Antibody Fv design against a PPOX class F420-dependent oxidoreductase

The site on this Chloroflexota PPOX class F420-dependent oxidoreductase is largely polar. Arginines and lysines share it with acidic residues and a few hydrophobic ones, and much of it lies in loops. A binder has to displace water from these groups and offer enough in return. Every structure and outcome here comes from computational prediction, with no binding measured.

Target sequence: MPNTVIPDTHKDLVEKPYYAVVTTVMPDGQPQSTVVWADYDGEHIRFNTARGRQKDKNLQDNPKVTLVIVDPNNGFHWLEVRGTAEVTEEGGREQIEALSQKYTGQKYYYGYNTRTKPEDETRVVVRINATKVNLH

Starting Fv: VH: EVQLVQSGAEVKKPGESLKISCKGSGYTFTKYKIGWVRQMPGKGLEWMGIINTDTSHIRYSPSFQGQVTISADKSITTAYLQWSSLKASDTAMYYCARADPAYIMDYWGQGTLVTVSS VL: DIVMTQTPLSSPVTLGQPASISCRSSQSVLHMDGDNMLSWLQQRPGQPPRLLIYDGDNRESGVPDRFSGSGAGTDFTLKISRVEAEDVGVYYCMQNLVFPHTFGGGTKVEIK

Predicted structure:
């Protein structure tokens, strides 16, 4: 994946606990946007959801995805990534726990950020295979 | 075509055991959950519990925990609801329903009427 | 448990007129992922329940567009824009956020 490297000038956007807006495509073609926690592993911008959520269903039908992160202190500092989603169950719980630590400071997601128990859902890692990255 | 076909009506006496079935077809059975819902005569719907057909993990409503057993046999795509000792108050219609990974109950069986009387 | 309260208990409606059914939950059913975990079911006389609306406002495939869902959090509404004879039955809301999942008490729609 040769074009998903985020330069130092914009690494703050993916490293700091800034909310991301992710857009997926409904079965009828309607774009649907939701706010998510995001991370970056040096190669892919990623987010987390659960099997059966609307964004999970949308991505199973149409893997096209766009994600935007705006610096909350500077509206002219932002990025957009466009690409296709790779959705995997492996590591899903580990990622949501790490995201909980990043965004809330709470080491655990279950019992703190949700009333859902870990055995009652399947968390998924969503990797964005970027086809375009816009930096501002 | 997704179908859930339940076993036929039952007439039982208090103290007898019973196992009713719900056979799914027209879809990959282990990709969906099966829930059970009670409807007493003239009353509303009561959520009894749900089974993950792939892992056999079960959640019961507290009102039914210890009162019934939910199970599934994925080799024959069938879920079960079972009593070890029926009571007259178990007289009701029992529905199974398929639930997706987010627990949306999208397809329902035709119901099994269980009548328990002396 | 999340208590689901439906009003009215009975909704007699003139054929071709609108009907509106309310469902209120004792706690929010909004998932932090943004989905309202609420379904609407229809049970016609002598039939099993049928899914109409999921996630608060998404119409299930094959459901006529005269049915619509709205609301968020704790307050939800099912509307039938023009009631037809086949719409007679009992309507239930159901939350699927927190175990045990729970139903509302039902609203009977009937033609007057």
């Amino acid at each position: 994946m040769p074009n998903t490297v985020i330069p130092d000038t914009h690494k703050d956007l993916v490293e700091k606990p800034y909310y991301a807006v992710v857009t997926t495509v409904m079965p009828d073609g309607q774009p649907q946007s939701t706010v998510v926690w995001a991370d970056y592993d040096g190669e892919h911008i990623r987010f987390n959801t659960a099997r059966g959520r609307q964004k999970d269903k949308n991505l199973q039908d149409n893997p096209k995805v766009t994600l935007v992160i705006v610096d909350p202190n500077n509206g002219f500092h932002w990025l957009e990534v466009r690409g296709t989603a790779e959705v995997t169950e492996e590591g899903g719980r580990e990622q949501i726990e790490a995201l909980s630590q990043k965004y809330t400071g709470q080491k655990y997601y279950y019992g703190y950020n949700t009333r859902t128990k870990p055995e009652d859902e399947t968390r998924v890692v969503v990797r964005i295979n970027a086809t375009k990255v816009n930096l501002h | 075509e997704v179908q859930l076909v339940q076993s036929g009506a039952e007439v039982k006496k208090p103290g007898e055991s019973l196992k009713i079935s719900c056979k799914g077809s027209g879809y990959t059975f282990t990709k969906y959950k099966i829930g059970w819902v009670r409807q007493m005569p003239g009353k509303g719907l009561e959520w009894m519990g749900i089974i993950n057909t792939d892992t056999s993990h079960i959640r019961y409503s507290p009102s039914f925990q210890g009162q019934v057993t939910i199970s599934a046999d994925k080799s024959i795509t069938t879920a079960y609801l079972q009593w070890s000792s029926l009571k007259a108050s178990d007289t009701a219609m029992y529905y199974c329903a398929r639930a997706d990974p987010a627990y949306i109950m999208d397809y329902w069986g035709q119901g099994t009427l269980v009548t328990v009387s002396s | 448990d999340i208590v689901m309260t439906q009003t009215p208990l009975s909704s007699p409606v003139t054929l071709g007129q609108p009907a509106s059914i309310s469902c209120r939950s004792s706690q929010s059913v909004l998932h932090m992922d943004g989905d309202n975990m609420l379904s609407w079911l229809q049970q016609r006389p002598g039939q099993p329940p049928r899914l109409l609306i999921y996630d608060g406002d998404n119409r299930e495939s094959g459901v006529p567009d005269r049915f619509s869902g709205s609301g968020a959090g704790t307050d939800f509404t099912l509307k039938i824009s023009r009631v037809e004879a086949e719409d007679v039955g009992v309507y239930y809301c159901m939350q699927n956020l927190v175990f045990p999942h729970t139903f509302g008490g039902g609203t009977k729609v009937e033609i007057k």

Numbering runs sequentially along each chain and follows no antibody scheme. Each candidate is built on the incumbent, the best design so far.

1. The heavy-chain P101->W + Y103->R candidate is compared with the starting design, and its predicted binding is far worse. In CDR-H3, P101 rests against target R51, while Y103 lies against target D120 and hydrogen-bonds to its backbone. The candidate cannot be placed reliably. Added bulk or a changed loop shape may be responsible, but the two substitutions cannot be separated.

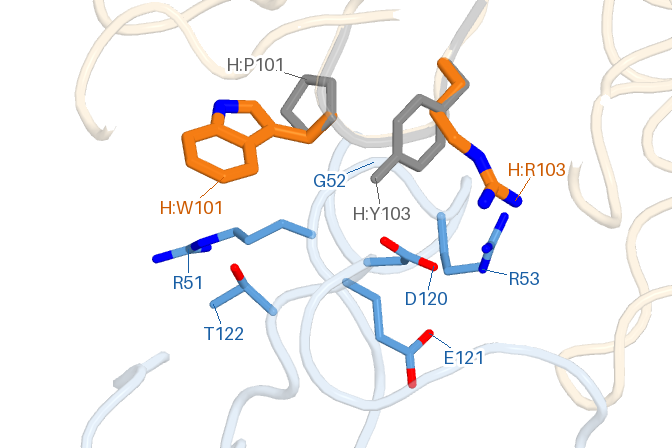
Heavy-chain P101->W + Y103->R is overlaid on the earlier pose, with old side chains gray, new ones orange and target residues, including R51 and D120, blue. These views use one predicted model apiece and draw its polar contacts as dashes; a bond that most other predictions lack is treated as absent in the text.

2. Light-chain Y54->W is predicted to make the Fv bind far worse. This framework tyrosine only grazes target Q54 and K57, and with tryptophan no dependable pose emerges. Such faint contacts do not explain the loss, though the larger ring may crowd nearby loops.

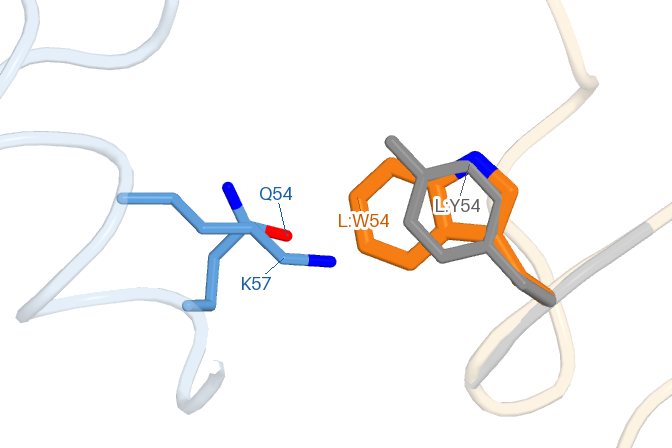
Light-chain Y54->W is overlaid on the earlier pose beside target Q54 and K57.

3. After heavy-chain Y103->Q + I104->V, modelled binding deteriorates sharply. The incumbent's Y103 bonds to the backbone of target D120, whereas I104 just brushes target K57. The new pose is uncertain. Glutamine can donate a hydrogen bond but may lack the reach and flat surface of tyrosine.

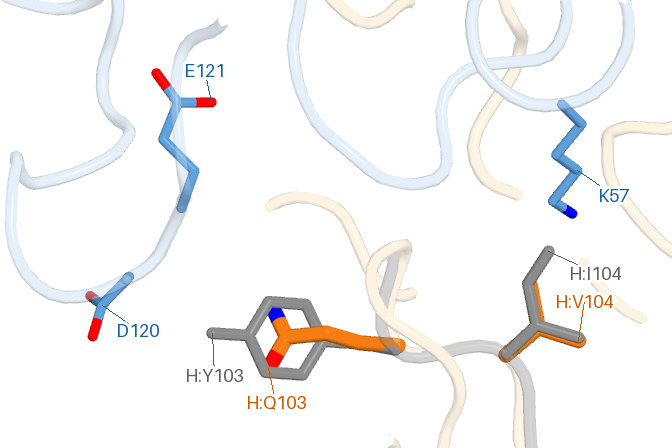
Heavy-chain Y103->Q + I104->V is overlaid on the earlier pose near target K57, D120 and E121.

4. The candidate with heavy-chain A102->E + Y103->Q + light-chain V98->D is expected to engage the target less strongly than the incumbent. The original side chains sit against target G52, D120 and R115, respectively. Carboxylates might suit the basic surroundings, but without a reliable pose no new pairing can be claimed. The starting design stays.

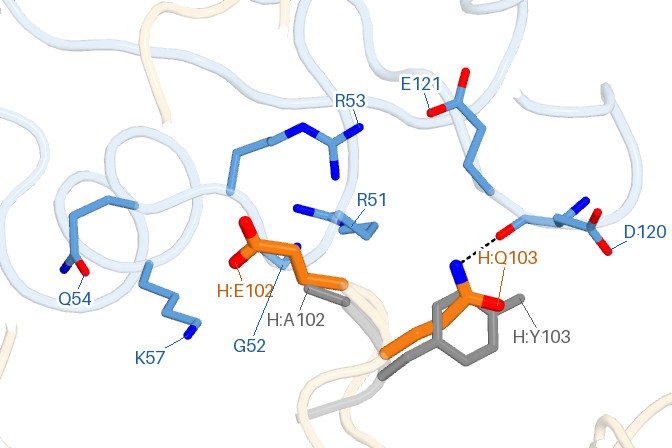
Heavy-chain A102->E + Y103->Q is shown with target residues including G52, R53 and D120.

5. With heavy-chain R59->K + light-chain F99->E, computed binding is judged far worse than the incumbent's. R59 in CDR-H2 forms salt bridges with target E119 and D120, and F99 in CDR-L3 leans on that same aspartate. The candidate's placement is unresolved. Lysine keeps the positive charge, so a plausible culprit is the glutamate, which brings like charge toward target D120.

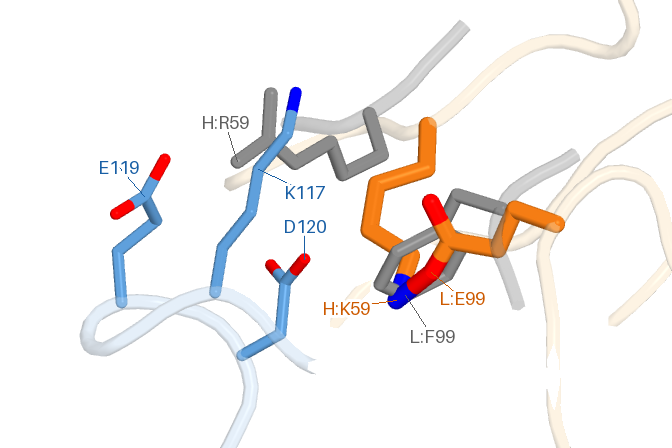
Heavy-chain R59->K + light-chain F99->E is shown with target K117, E119 and D120.

6. Light-chain M37->D + E60->Q makes the Fv bind far better in the prediction. In CDR-L1, M37 merely lies against target R53, whereas D37 forms a salt bridge with it. Light-chain D35 also gains a bridge to that arginine, while light-chain D33 gives up its own and settles against target T49. Light-chain position 60 has no steady contact before or after, so the reorganized charge pairing is the likelier cause. Both substitutions enter the new incumbent.

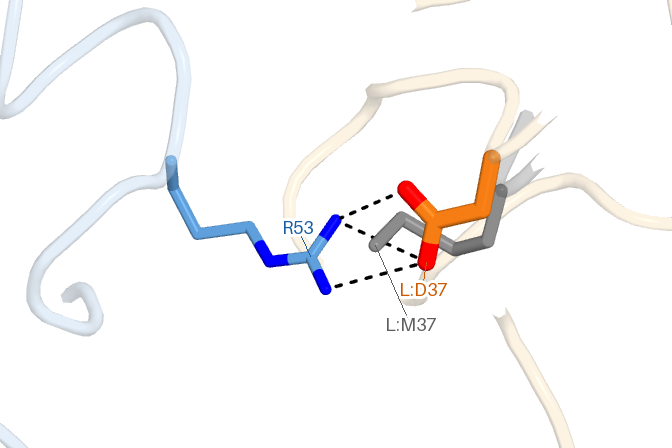
Light-chain M37->D is shown with target R53.

7. Predicted binding improves after light-chain M32->F. In the incumbent, the methionine touches target Y109. Phenylalanine reaches both W37 and Y109 of the target, and neighbouring light-chain H31 gains a hydrogen bond to target R53. A rigid ring probably fits this aromatic patch better than a flexible chain does. F32 is carried forward.

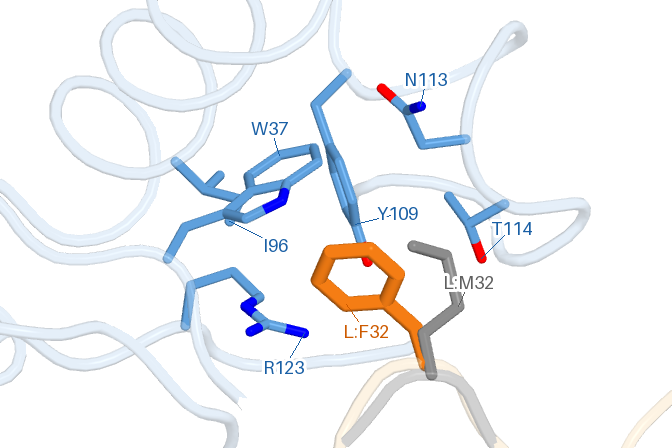
Light-chain M32->F is shown with target residues including W37, I96 and Y109.

8. The light-chain D33->E + D37->M + L97->D candidate is modelled as engaging the target far less strongly than the incumbent. E33 keeps the aspartate's polar links to target T49, K55 and R123, and D97 adds a salt bridge to target R115. However, M37 hardly reaches target R53, E33 no longer packs against target T49, and light-chain F32 loses target Y109. Losing the bridge to R53 probably matters, although the longer glutamate may also disturb the loop.

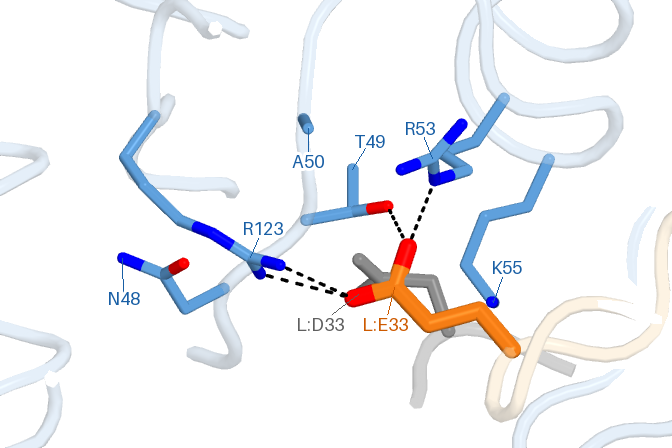
Light-chain D33->E is shown with target residues including T49, R53, K55 and R123.

9. Heavy-chain Y103->F + light-chain D33->S is set against the incumbent, and its predicted binding is far worse. Phenylalanine lacks the hydroxyl that bonds to the backbone of target D120. Serine cannot reproduce the salt bridge from D33 to target R123 and may fall short of target T49. No trustworthy pose results, and either loss could account for that.

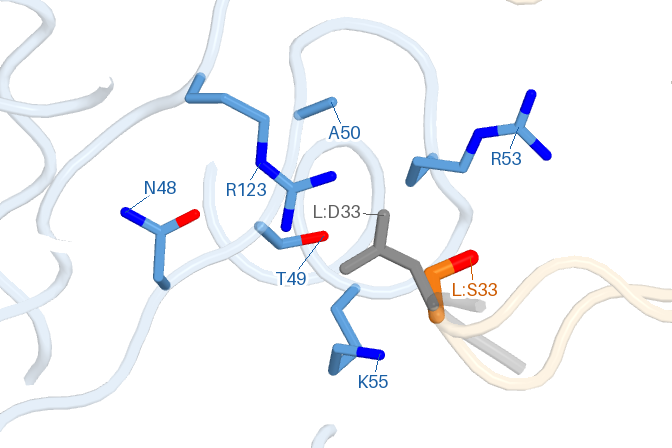
Light-chain D33->S is overlaid on the earlier pose near target T49, R53, K55 and R123.

10. Heavy-chain M105->L makes no appreciable difference to computed binding. Neither side chain holds a steady target contact from this CDR-H3 position, and exchanging similar hydrophobic residues presumably leaves the loop intact. The incumbent keeps methionine.

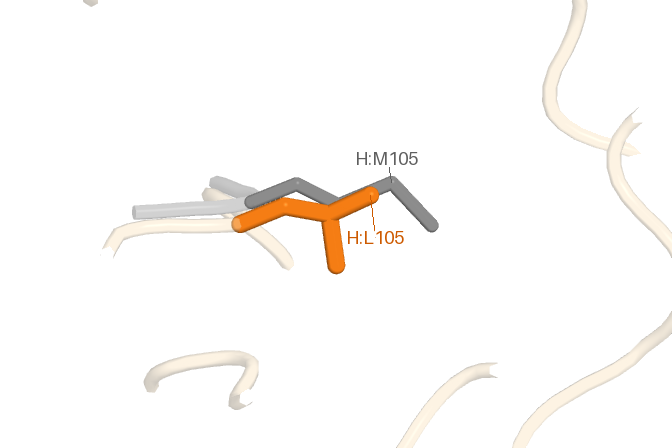
Heavy-chain M105->L is shown with no target residue near enough to draw.

11. Modelled binding after heavy-chain R59->N remains comparable. The salt bridges to target E119 and D120 give way to a hydrogen bond with D120, and heavy-chain H57 gains a hydrogen bond to the same aspartate. Neutral donors apparently serve about as well as a charge here. The incumbent is unchanged.

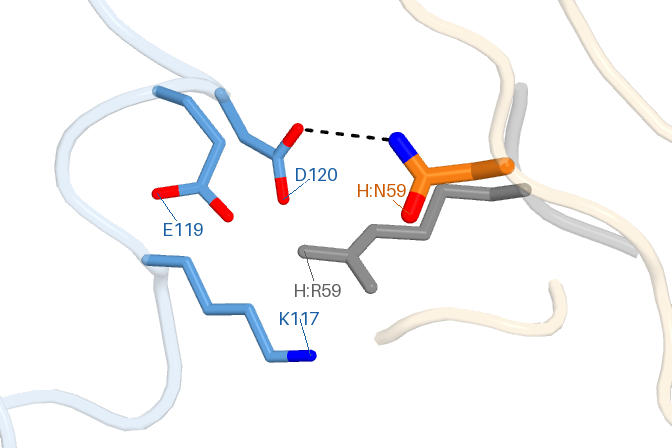
Heavy-chain R59->N is shown with target K117, E119 and D120.

12. The light-chain H31->W + D33->S + D55->L candidate is predicted to hold the target far more weakly than the incumbent. H31 lies against target R53 and hydrogen-bonds to it, D33 links target T49, K55 and R123, and D55 only skims target Q54. The new pose is unreliable. Bulk at position 31 and lost charge at position 33 may both unsettle CDR-L1.

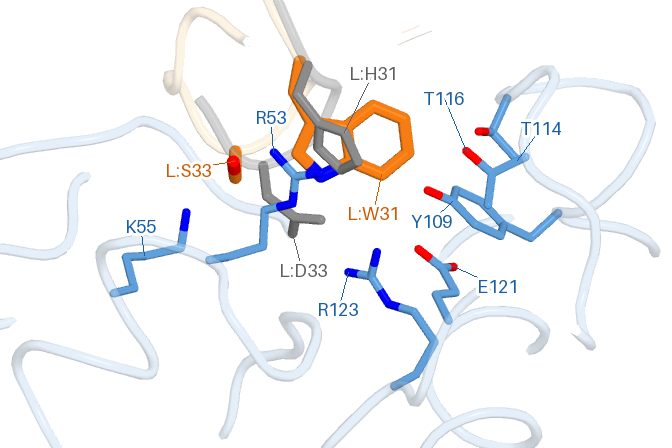
Light-chain H31->W + D33->S is overlaid on the earlier pose near target R53, K55, E121 and R123.

13. For light-chain Q27->S + F32->Y + D33->L, computed binding is judged far worse. In the incumbent, Q27 hydrogen-bonds to target R115, F32 meets the aromatic patch, and D33 pairs with target R123. The candidate has no credible placement. Leucine seems poorly suited to the aspartate's polar surroundings, but the shorter serine and the added tyrosine hydroxyl may contribute.

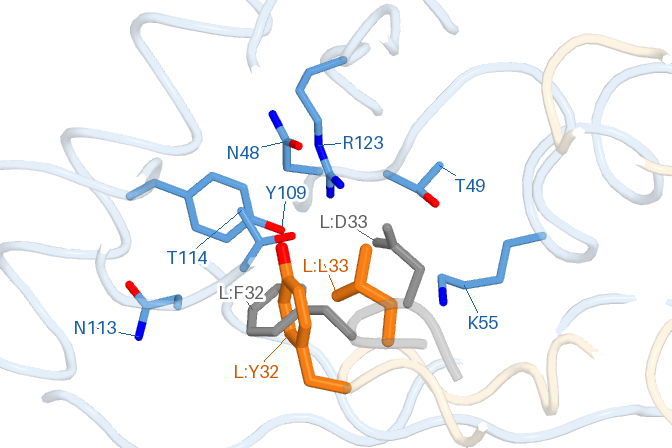
Light-chain F32->Y + D33->L is overlaid on the earlier pose near target T49, Y109 and R123.

14. Heavy-chain D100->P + light-chain H31->R + D35->N is expected to make the Fv bind far worse. D100 has only a marginal contact with target K57, while H31 and D35 both engage target R53. The new contacts cannot be determined. Adding a positive charge and removing a negative one beside that arginine is probably costly, and proline may also reshape CDR-H3.

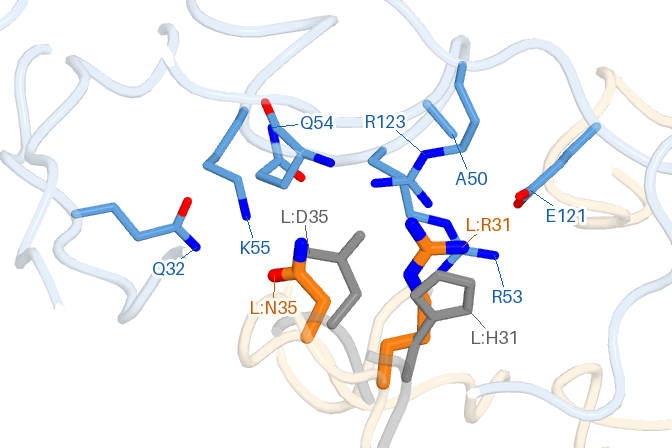
Light-chain H31->R + D35->N is overlaid on the earlier pose near target R53, Q54 and R123.

15. After heavy-chain A102->V + light-chain D35->E, predicted binding deteriorates greatly. A102 fits against target G52, and D35 both pairs with target R53 and bonds to the backbone of target Q54. No firm pose is found. Both substitutions preserve charge while adding size, which suggests little spare room at one or both positions.

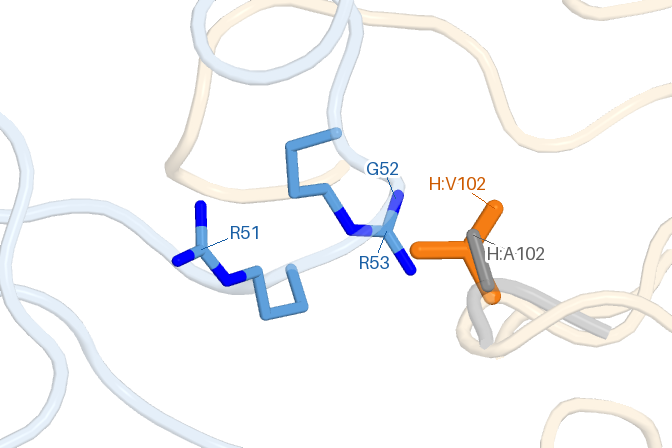
Heavy-chain A102->V is overlaid on the earlier pose beside target R51, G52 and R53.

16. The candidate with heavy-chain Y103->N + light-chain D37->K + V98->I engages the target far less strongly than the incumbent in the model. The original residues contact target D120, R53 and R115, respectively, and their replacements cannot be located with confidence. Lysine would turn attraction to R53 into repulsion, although the loss of tyrosine is another possible cause.

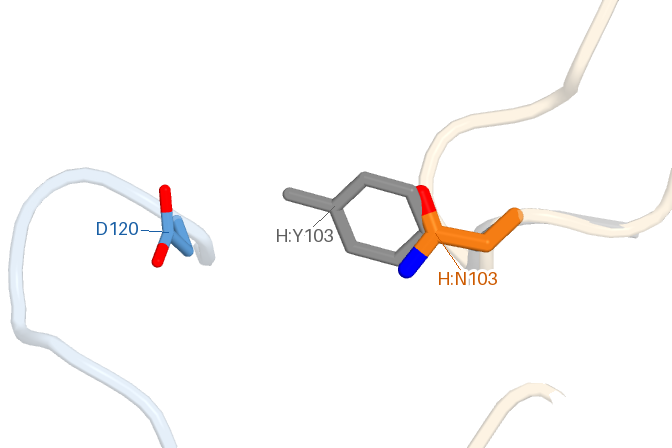
Heavy-chain Y103->N is overlaid on the earlier pose beside target D120.

17. Heavy-chain D54->K + R59->N + light-chain L97->D is compared with the incumbent, and its predicted binding is better. In CDR-L3, D97 forms a salt bridge with target R115 where leucine has no steady contact, and the backbone of light-chain S28 gains a hydrogen bond to that arginine. N59 again trades salt bridges for a hydrogen bond to target D120, while heavy-chain position 54 has no steady contact either way. Since R59->N alone changes little, D97 is the likeliest contributor, perhaps masked by its companions in candidate 8, though an effect of K54 is not excluded. All three are kept.

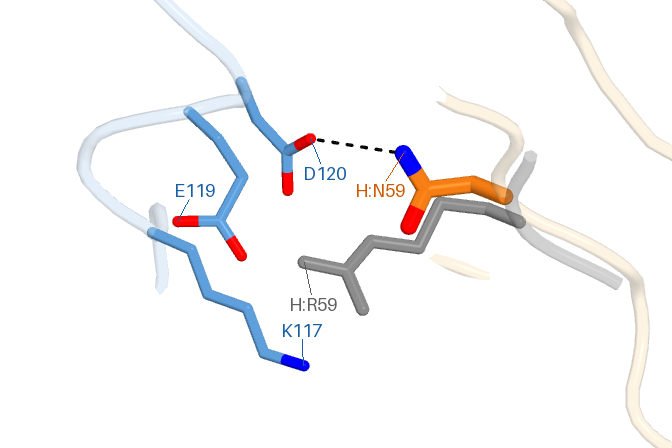
Heavy-chain R59->N is shown beside target K117, E119 and D120.

Candidate 17 is the best design overall, with a confidently modelled interface and far better predicted binding than the start. It carries heavy-chain D54->K + R59->N and light-chain M32->F + M37->D + E60->Q + L97->D.

Final Fv: VH: EVQLVQSGAEVKKPGESLKISCKGSGYTFTKYKIGWVRQMPGKGLEWMGIINTKTSHINYSPSFQGQVTISADKSITTAYLQWSSLKASDTAMYYCARADPAYIMDYWGQGTLVTVSS VL: DIVMTQTPLSSPVTLGQPASISCRSSQSVLHFDGDNDLSWLQQRPGQPPRLLIYDGDNRQSGVPDRFSGSGAGTDFTLKISRVEAEDVGVYYCMQNDVFPHTFGGGTKVEIK

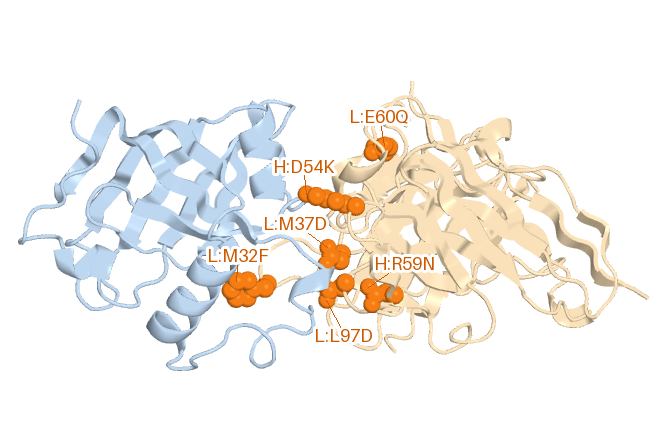
The final complex has the target in pale blue and the binder in pale orange, with side chains that differ from the start as orange spheres.

The predictions favor a binder that meets the target's arginines with short acidic side chains. Light-chain D35 and D37 pair with target R53, supported by light-chain H31, and light-chain D97 pairs with target R115. Light-chain D33 ties together target T49, K55 and R123, despite lying near the like charge of target E121. Beside this polar network, phenylalanine is favored at light-chain 32, against target W37, I96 and Y109, and it is the only gain traced to a single substitution.

Around target D120, the favored arrangement is tyrosine at heavy-chain 103, phenylalanine at light-chain 99, and either arginine or asparagine at heavy-chain 59. Compact heavy-chain P101 and A102 cover target R51 and G52.

The predictions disfavor tryptophan at light-chain 54. The other cautions rest on combined substitutions and are less certain: avoid removing or lengthening the CDR-L1 aspartates, putting positive charge beside target R53 or an acid beside target D120, enlarging heavy-chain 101 or 102, and replacing heavy-chain Y103.